The target is a HepT-like domain-containing protein from Clostridia.

Target sequence: MTEEYIPQEIMRGKIIATKSLVKKQIRAIKEIEGEVDDIILGINSEEIEREKVKELAKKFREFQICVENAFVFIAENFDGGVPKTENIHKSLLEQMGKEIENSRPSVIDSFLAQNLDEYIDLRLDVEKDPEAFNDAARVKTMLNNYKKVSESAQEQLLNFFDELEKFHGLKNS

Starting binder sequence: MSEDEREVRAALATSRHILRKFEEKVAAGDDTPTEYTMTPELVIQVKQLIPLLEVALPDVIAAN

The two are predicted to dock like this:
């Protein structure tokens, strides 16, 4: 596919529209960060109370959903759709780590992909039995890295759109 | 109007124009080249893009 087959103004609009939808998810991610901070402030001991463990796990699930929603917008608009597989979550995550020839660079690096894979696993376990989930050690470990993972996801998603403009020769400021 | 809104509206107008021109050529049985290269790939892309631009436009407007 050559530049002559896709007018630049169409590609600019596509990037802006997709970025707008992704930025809504980033705003939701920032709200989740604040809610996690509030939960942490309510913890008065080194051991996390069972109810706080459940609350944090639900927030980590909400975080993963927001990131995945952003990936869906990118896949639908630059990849020809989301994967049609038994585990859509894992397949979509893998797809975001790859360049799509003539369409887009990779969205995320391998380190972020590794960390987000853990959030998919958590989400699936929480969804199996939301009221019985009580894996305090796992939640505590994820909490230690959560802010870095969340910031990395936000930064890489936004940087992707800058790289996408360069990929299509639209901006070089 | 913001630059982002202007560009989204321009992309929407151009996408609709390309699709209309293609449909007119098909209906007339006209195989001659156009000012745009009307490949099947471009037509598929604009068909998919129009609903995206329509969904995103309110959010682009609200952001400004």
């Amino acid at each position: 596919m050559t530049e002559e087959y896709i007018p630049q103004e169409i590609m600019r609009g596509k990037i802006i529209a997709t970025k707008s939808l992704v930025k809504k998810q980033i705003r939701a991610i920032k709200e989740i960060e604040g809610e996690v901070d509030d939960i942490i402030l309510g913890i008065n001991s080194e051991e996390i109370e069972r109810e706080k463990v459940k609350e944090l796990a639900k927030k980590f699930r909400e975080f993963q959903i927001c990131v995945e929603n952003a990936f869906v917008f990118i896949a639908e608009n630059f990849d020809g759709g989301v994967p049609k597989t038994e585990n859509i979550h894992k397949s979509l995550l893998e797809q975001m780590g790859k360049e799509i020839e003539n369409s887009r660079p990779s969205v995320i690096d391998s380190f972020l992909a590794q960390n987000l894979d853990e959030y998919i696993d958590l989400r699936l376990d929480v969804e199996k039995d939301p009221e019985a989930f009580n894996d305090a050690a796992r939640v505590k470990t994820m909490l230690n890295n959560y802010k870095k993972v969340s910031e990395s996801a936000q930064e890489q998603l936004l940087n992707f759109f800058d790289e996408l403009e360069k990929f299509h020769g639209l901006k070089n400021s | 109007m913001s630059e982002d809104e202007r560009e989204v509206r321009a992309a929407l107008a151009t996408s609709r124009h390309i699709l209309r021109k293609f449909e007119e050529k098909v209906a007339a049985g006209d195989d001659t080249p156009t000012e745009y290269t009307m490949t099947p790939e471009l037509v598929i892309q604009v068909k998919q893009l129009i609903p995206l631009l329509e969904v995103a436009l309110p959010d682009v407007i609200a952001a400004n």

Nothing here is measured in a lab: every structure and every outcome is a computed prediction.

## Candidate 1

Q: In the starting binder, the current lead for now, Glu7 rests against target Arg12 and Ile16, and Leu52 against target Ala17 and Leu21. Could lysine in place of Glu7 and alanine in place of Leu52 cost some predicted grip?

A: Yes, the predicted grip loosens. Lys7 keeps both neighbours but brings a positive charge close to Arg12, while Ala52 only grazes Ala17. Charge repulsion, lost hydrophobic contact or both may be responsible.

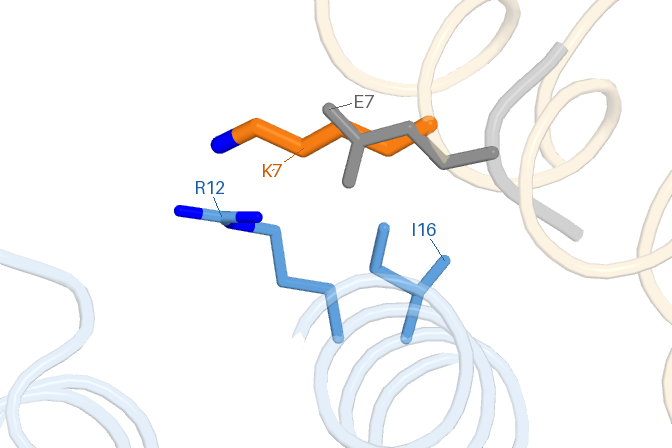
Lysine in place of binder Glu7 near target Arg12 and Ile16, with the old side chain gray, the new one orange and target residues blue. Only one of the repeated predictions is pictured each time, with dashes for its possible hydrogen bonds; the description keeps to bonds found in a majority of the models.

## Candidate 2

Q: Binder Ala10 and Ala11 skim the target around Glu9, while Glu41 and Val46 have no steady contact. Imagine lysine in place of Ala10, asparagine in place of Ala11, and alanine in place of both Glu41 and Val46. How would predicted affinity compare?

A: It is far lower. Lys10 forms a salt bridge with target Glu9, and Asn11 hydrogen-bonds to the backbone of target Gly13. However, the binder shifts, and its Thr14 loses a hydrogen bond to Glu9 and contact with target Ile10. The new polar links apparently cannot make up for the altered fit.

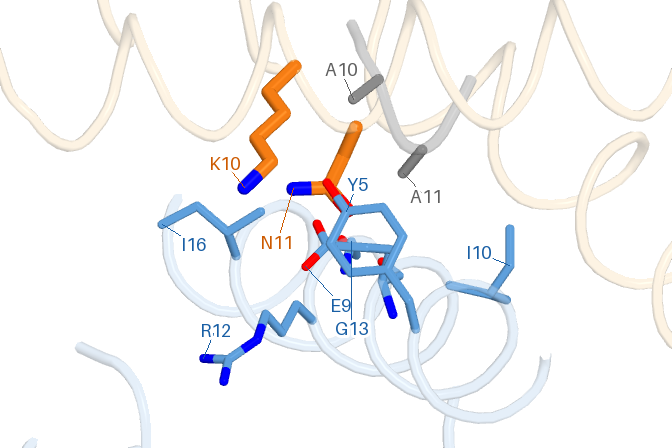
Asparagine in place of binder Ala11 and lysine in place of Ala10, with target Glu9, Ile10 and Gly13.

## Candidate 3

Q: Glu41 and Pro51, in the binder's second helix, make no steady target contact. For predicted binding, is aspartate in place of Glu41 with alanine in place of Pro51 an improvement or a regression?

A: A predicted improvement, and both edits enter the current lead. Neither new residue holds the target, but the binder repositions. Its Asp4 leaves target Ile16 for a salt bridge with Lys23, and its Ile18 meets target Ile6. Removing a proline may let the helix settle differently, though the two edits are not tested apart.

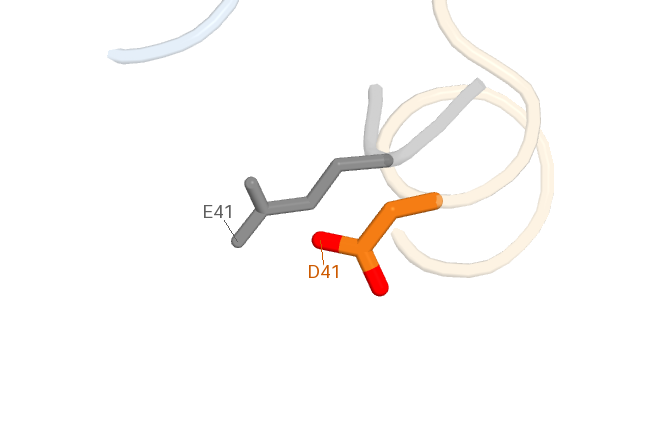
Aspartate in place of binder Glu41, with the old binder laid onto the new pose and no target residue near enough to draw.

## Candidate 4

Q: Binder Leu49 now lies against target Ile10, Gly13 and Lys14, and Leu53 against target Ala17. Could tyrosine in place of Leu49 and methionine in place of Leu53 weaken the predicted hold?

A: Yes, the predicted hold weakens. Tyr49 reaches target Ile6 but leaves Gly13, and Met53 moves from Ala17 to Gly13. The binder shifts and loses its salt bridge to target Lys23. Glycine and alanine offer a shallow surface, which leucine probably fits better than these longer side chains.

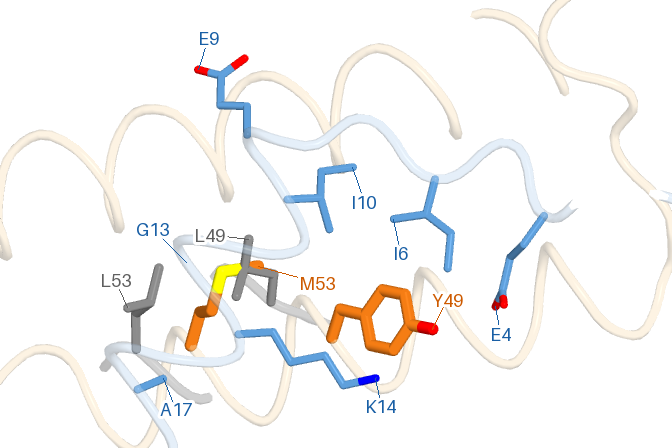
Tyrosine in place of binder Leu49 and methionine in place of Leu53, with target Ile6, Ile10, Gly13, Lys14 and Ala17.

## Candidate 5

Q: Binder Gln45 sits against target Ile10. Picture the current lead changed only by methionine in place of Gln45. What happens to predicted affinity?

A: Predicted affinity rises, and Met45 is carried forward. It still contacts Ile10, while binder Ile18 gains target Tyr5 and Glu9, and binder Glu35 also reaches Tyr5. A flexible, nonpolar side chain plausibly suits the isoleucine and, in this setting, helps the neighbouring surfaces close up.

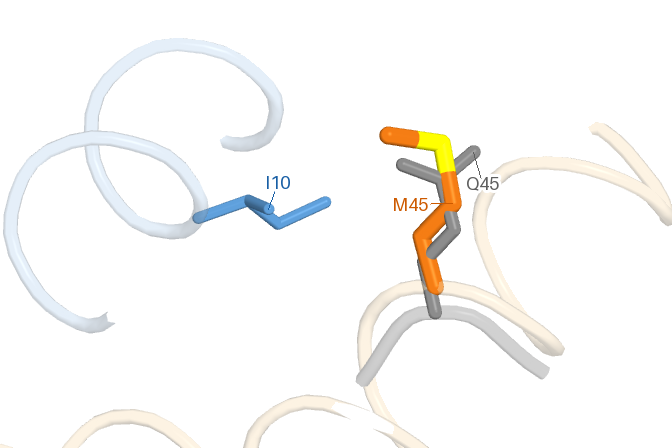
Methionine in place of binder Gln45, beside target Ile10.

## Candidate 6

Q: Binder Met45 and Val46 both press on target Ile10. Does isoleucine in place of Met45 with serine in place of Val46 improve predicted binding or set it back?

A: It is a large predicted setback. Both new residues merely brush Ile10, and the binder shifts, its Ile18 losing target Tyr5 and Glu9. Salt bridges appear with target Lys19 and Lys24 as one with Arg27 goes. Poorer coverage of the hydrophobic Ile10 is a likely cause.

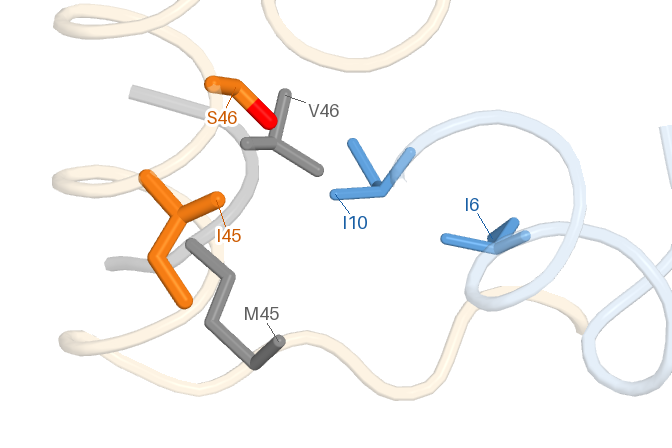
Serine in place of binder Val46 and isoleucine in place of Met45, with target Ile6 and Ile10.

## Candidate 7

Q: In the binder's loop, Thr34 grazes target Thr2 and Glu35 leans on target Tyr5. Might aspartate in place of Thr34 and leucine in place of Glu35 loosen the predicted grip?

A: Yes, the predicted grip loosens sharply. The binder cannot be placed with confidence, so no contacts explain the result. The edits may disturb the loop's shape, but that is conjecture.

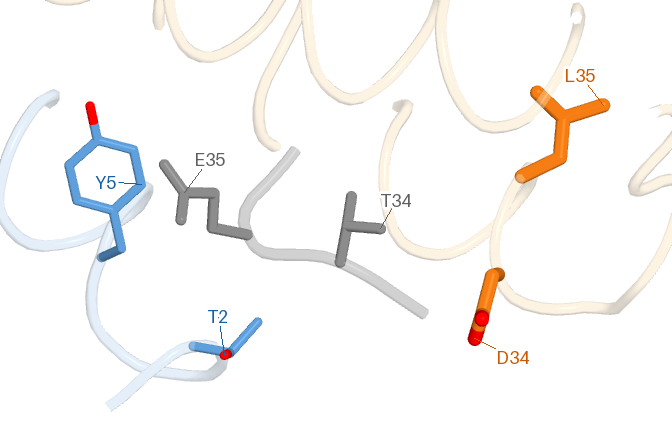
Leucine in place of binder Glu35 and aspartate in place of Thr34, laid onto the earlier design's pose near target Thr2 and Tyr5.

## Candidate 8

Q: Binder Tyr36 skims target Tyr5 and Ile6, Met38 contacts Ile6, and Val46 contacts Ile10. Binder Ala56 nestles against target Ala17 and Leu21, its backbone hydrogen-bonded to Ser20. Imagine phenylalanine in place of both Tyr36 and Met38, isoleucine in place of Val46 and arginine in place of Ala56. How would predicted affinity compare?

A: It is much lower. The phenylalanines both reach target Glu3 and Ile6, Ile46 stays on Ile10, and Arg56 hydrogen-bonds to Ser20. But Arg56 also lies near the positive target Lys24 and Arg27, and binder Asp4 loses its salt bridge to Arg27. Bulk and repulsion at position 56 are plausible culprits, though the other edits may contribute.

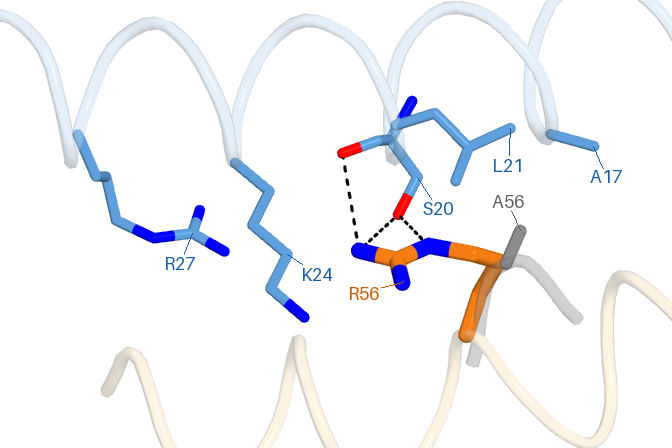
Arginine in place of binder Ala56, with target Ala17, Ser20, Leu21, Lys24 and Arg27.

## Candidate 9

Q: Binder Glu7 lightly touches target Ile16, and Leu49 covers target Ile10, Gly13 and Lys14. Is glycine in place of Glu7 with tyrosine in place of Leu49 a predicted gain or loss?

A: A large predicted loss, with no reliable binding arrangement. Glycine tends to destabilize helices, and tyrosine may be too bulky for this spot, as in candidate 4. Either could contribute.

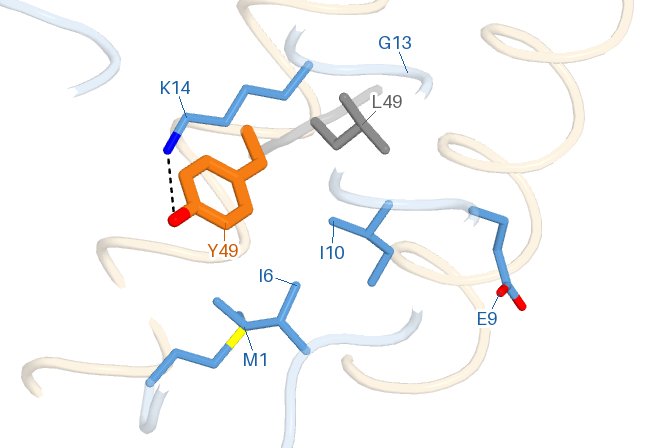
Tyrosine in place of binder Leu49, with target Ile10, Gly13 and Lys14.

## Candidate 10

Q: Binder Leu42 skims target Ile6, Pro7 and Ile10, and Val55 skims Leu21 and Lys24. Binder Leu53 and Ala56 both meet target Ala17. Could phenylalanine in place of Leu42, tryptophan in place of Leu53, methionine in place of Val55 and tyrosine in place of Ala56 cost predicted grip?

A: Yes, a great deal, and the binder's position becomes uncertain. Every edit adds bulk, and large rings facing the tiny Ala17 would probably hold the helices apart.

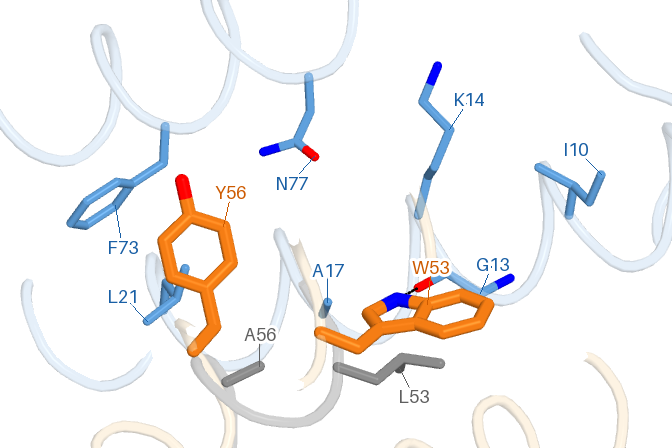
Tyrosine in place of binder Ala56 and tryptophan in place of Leu53, with target Gly13, Ala17 and Leu21.

## Candidate 11

Q: Binder Thr34 and Thr37 graze target Thr2 and Ile6 respectively, while Met45 and Leu49 share target Ile10. Suppose we put glutamine in place of Thr34, phenylalanine in place of Thr37, leucine in place of Met45 and valine in place of Leu49. Where does predicted affinity land?

A: Below that of the current lead. Gln34 has no steady partner, Phe37 meets target Glu3, and Leu45 stays on Ile10. The shorter Val49 keeps target Gly13 and Lys14 but loses Ile10, and binder Ile18 loses target Tyr5 and Glu9. Thinner packing in this region may account for the drop.

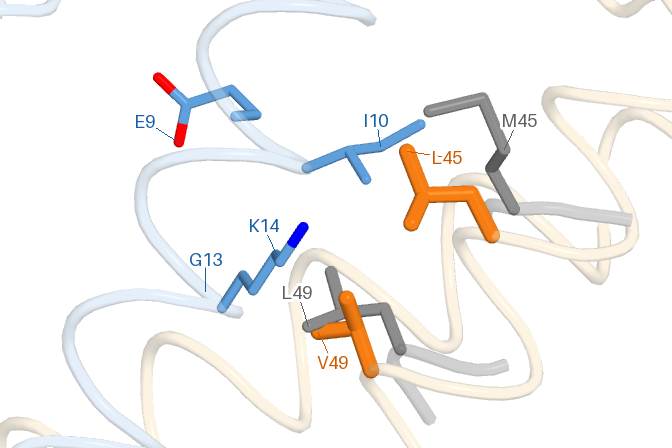
Valine in place of binder Leu49 and leucine in place of Met45, with target Ile10, Gly13 and Lys14.

## Candidate 12

Q: Binder Glu35 contacts target Tyr5, while Thr34, Leu42 and Pro58 only skim the target near Thr2, Ile6 and Lys24 respectively. Consider serine in place of Thr34, proline in place of Glu35, glutamine in place of Leu42 and alanine in place of Pro58. Is this a predicted improvement or regression?

A: A predicted improvement, and all four edits join the current lead. Pro35 rests on target Met1 and Gln42 on Ile6, while Ser34 and Ala58 have no steady contact. Binder Asp59 gains a salt bridge with target Lys24, and binder Ala63 meets Arg27, although Asp4 loses its bridge to that arginine. Proline may steady the loop and alanine may regularize the helix, but no single edit can be credited.

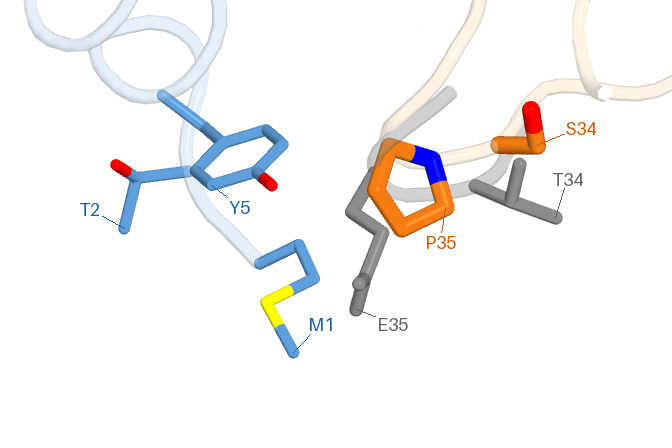
Proline in place of binder Glu35 and serine in place of Thr34, with target Met1, Thr2 and Tyr5.

## Candidate 13

Q: Binder Glu7 contacts target Ile16, Ile18 covers Tyr5, Ile6 and Glu9, Tyr36 meets Tyr5, and Leu49 spans Ile10, Gly13 and Lys14. Could tyrosine in place of Glu7, alanine in place of Ile18, histidine in place of Tyr36 and isoleucine in place of Leu49 reduce the predicted hold?

A: Yes, the predicted hold weakens greatly. Ile49 keeps the same partners, but Tyr7, Ala18 and His36 make only glancing contact, and binder Leu52 loses target Ala17. Uncovering target Tyr5 and Ile6 probably contributes.

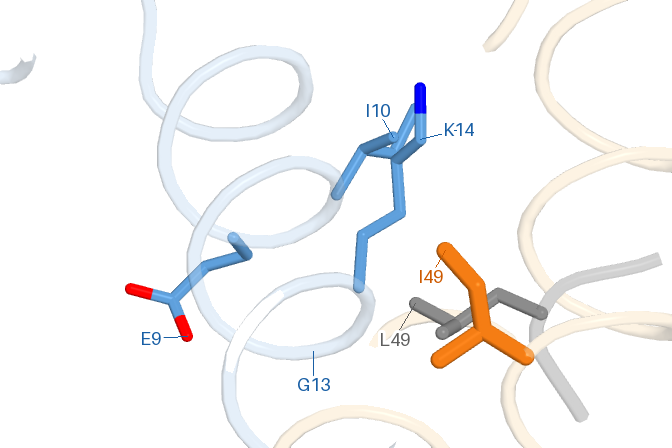
Isoleucine in place of binder Leu49, with target Ile10, Gly13 and Lys14.

## Candidate 14

Q: Binder Leu52 lies against target Ala17 and Leu21. Imagine valine in place of Leu52 as the only edit. How would predicted affinity compare?

A: It is far lower. Val52 scarcely reaches either partner. Being hydrophobic seems insufficient here without leucine's length, which also fits the result with alanine in candidate 1.

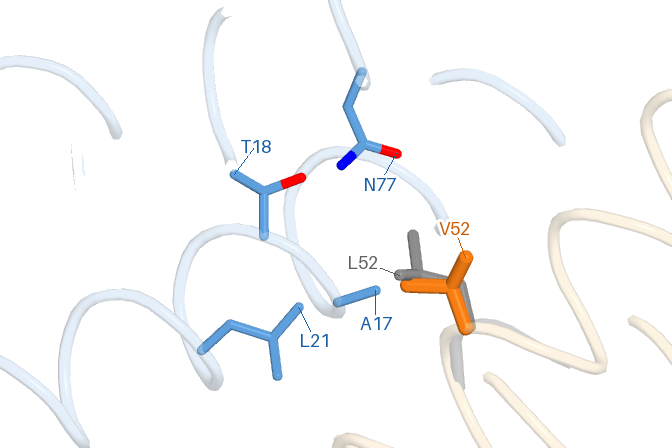
Valine in place of binder Leu52, with target Ala17 and Leu21.

## Candidate 15

Q: Binder Gln42 contacts target Ile6, and Met45 contacts target Ile10. Is asparagine in place of Gln42 with glutamine in place of Met45 a step forward or back for predicted binding?

A: Neither; it is predicted to perform on par, and the current lead stays. Both positions keep their partners. Methionine's earlier advantage may depend on its surroundings, or Asn42 may offset its removal.

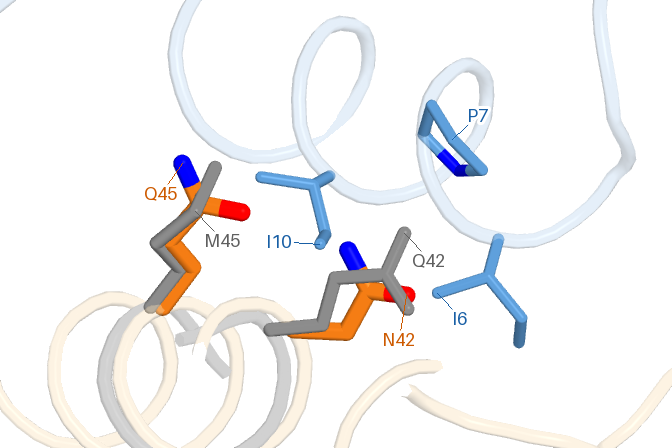
Asparagine in place of binder Gln42 and glutamine in place of Met45, with target Ile6, Pro7 and Ile10.

## Candidate 16

Q: In the binder's first helix, Glu7 contacts target Ile16, and Thr14 brushes target Tyr5 and Glu9. Could tryptophan in place of Glu7 and tyrosine in place of Thr14 cost some predicted grip?

A: Yes, the predicted grip falls steeply, and no dependable placement emerges. The rings may crowd this helix against the target, though there are no contacts to confirm it.

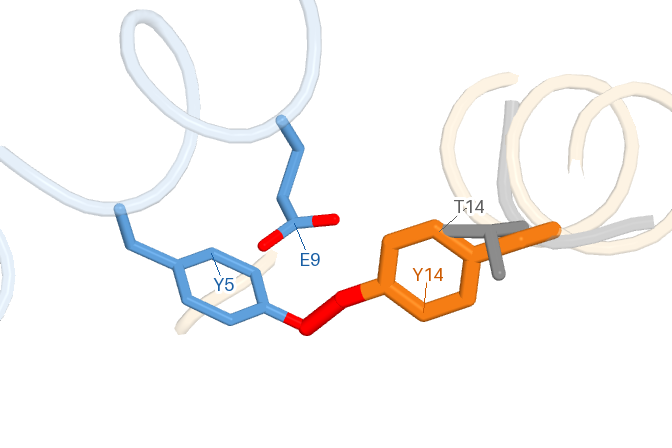
Tyrosine in place of binder Thr14, with target Tyr5 and Glu9.

## Candidate 17

Q: Binder Ala56 sits against target Ala17. If serine in place of Ala56 is the sole edit, how does predicted affinity compare with the current lead's?

A: It is much lower, even though Ser56 keeps that contact and adds a hydrogen bond to Ala17's backbone. Burying a hydroxyl in this snug, nonpolar spot may cost more than the bond returns. Together with the arginine and tyrosine candidates, this suggests a need for something both small and nonpolar.

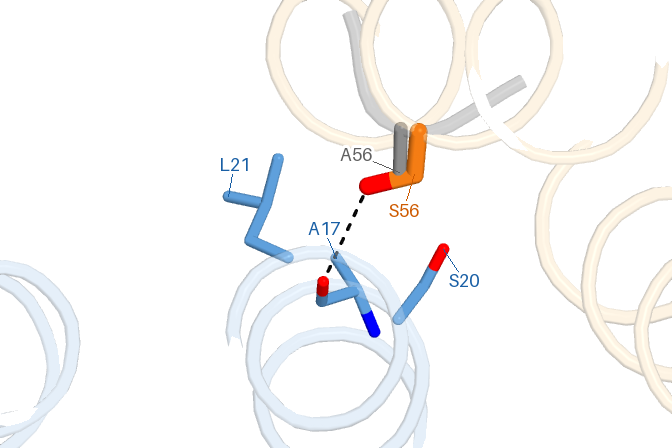
Serine in place of binder Ala56, with target Ala17, Ser20 and Leu21.

## Candidate 18

Q: Binder Glu7 rests on target Ile16, while Ile44 has no steady target contact. Does lysine in place of Glu7 with glutamate in place of Ile44 help or harm predicted binding?

A: Neither; predicted binding is about the same, and the edits are not kept. Lys7 skims target Ile16 and Ser173, Glu44 finds no steady partner, and binder Asp4 loses its packing against target Lys23. Unlike in candidate 1, Lys7 shows no close approach to target Arg12, which may be why it is tolerated.

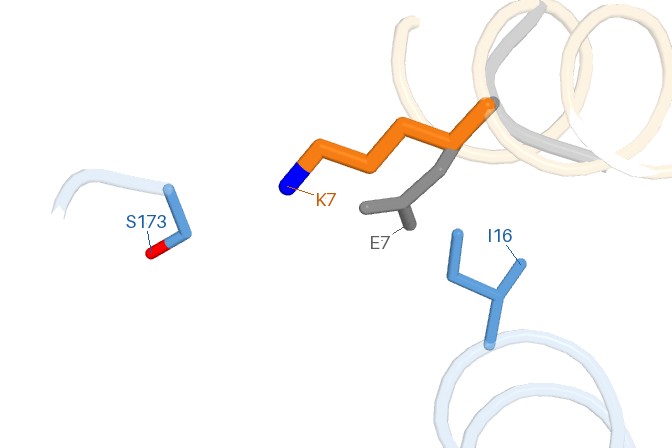
Lysine in place of binder Glu7, with target Ile16 and Ser173.

## Candidate 19

Q: Binder Gln42 contacts target Ile6, and Leu53 contacts target Ala17. Might leucine in place of Gln42 and isoleucine in place of Leu53 loosen the predicted grip?

A: Yes, the predicted grip loosens. Leu42 stays on Ile6, but Ile53 only grazes target Gly13 and Ala17. Binder Leu52 picks up target Lys14 and Asn77, while binder Ala63 loses Arg27. Isoleucine branches near the backbone and may fit this shallow surface poorly, although Leu42 could share the blame.

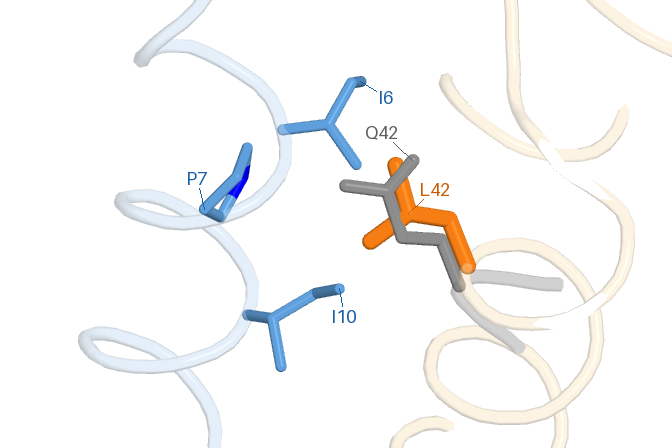
Leucine in place of binder Gln42, with target Ile6, Pro7 and Ile10.

## What the predictions favor

The best design overall is candidate 12, which has a confidently modelled interface and is predicted to bind far better than the starting binder. It carries Ser34, Pro35, Asp41, Gln42, Met45, Ala51 and Ala58.

Final binder sequence: MSEDEREVRAALATSRHILRKFEEKVAAGDDTPSPYTMTPDQVIMVKQLIALLEVALADVIAAN

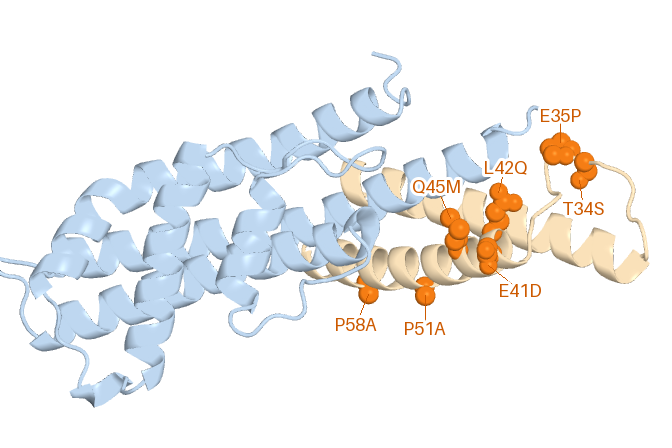
The whole final complex, with the target pale blue, the binder pale orange and side chains that differ from the start as orange spheres.

The predictions favor a close, largely nonpolar fit along the target helix running from Tyr5 to Arg27. Binder Leu49 covers target Ile10, Gly13 and Lys14, Leu52 reaches Ala17 and Leu21, and Leu53 and Ala56 close over Ala17. The clearest preferences, each shown by a lone edit, are leucine's reach at position 52 and a small, nonpolar side chain at 56. Evidence for leucine at 49 and 53 comes only from combined edits.

Near the target's N-terminus, the favored arrangement has binder Ile18, Tyr36 and Met38 covering Tyr5 and Ile6, with Met45 and Val46 on Ile10. Positions 42 and 45 can also accept amide side chains. At the other end, acidic binder Asp4 and Asp59 pair with target Lys23 and Lys24. Both edit sets that swap a second-helix proline for alanine improve predicted binding, so backbone shape may matter too.

The predictions argue against large rings on the tightly fitted helix faces, against shortening the side chains that cover hydrophobic patches, and probably against positive charge near target Lys24 and Arg27. They give little reason to chase an extra hydrogen bond or salt bridge at the expense of close packing.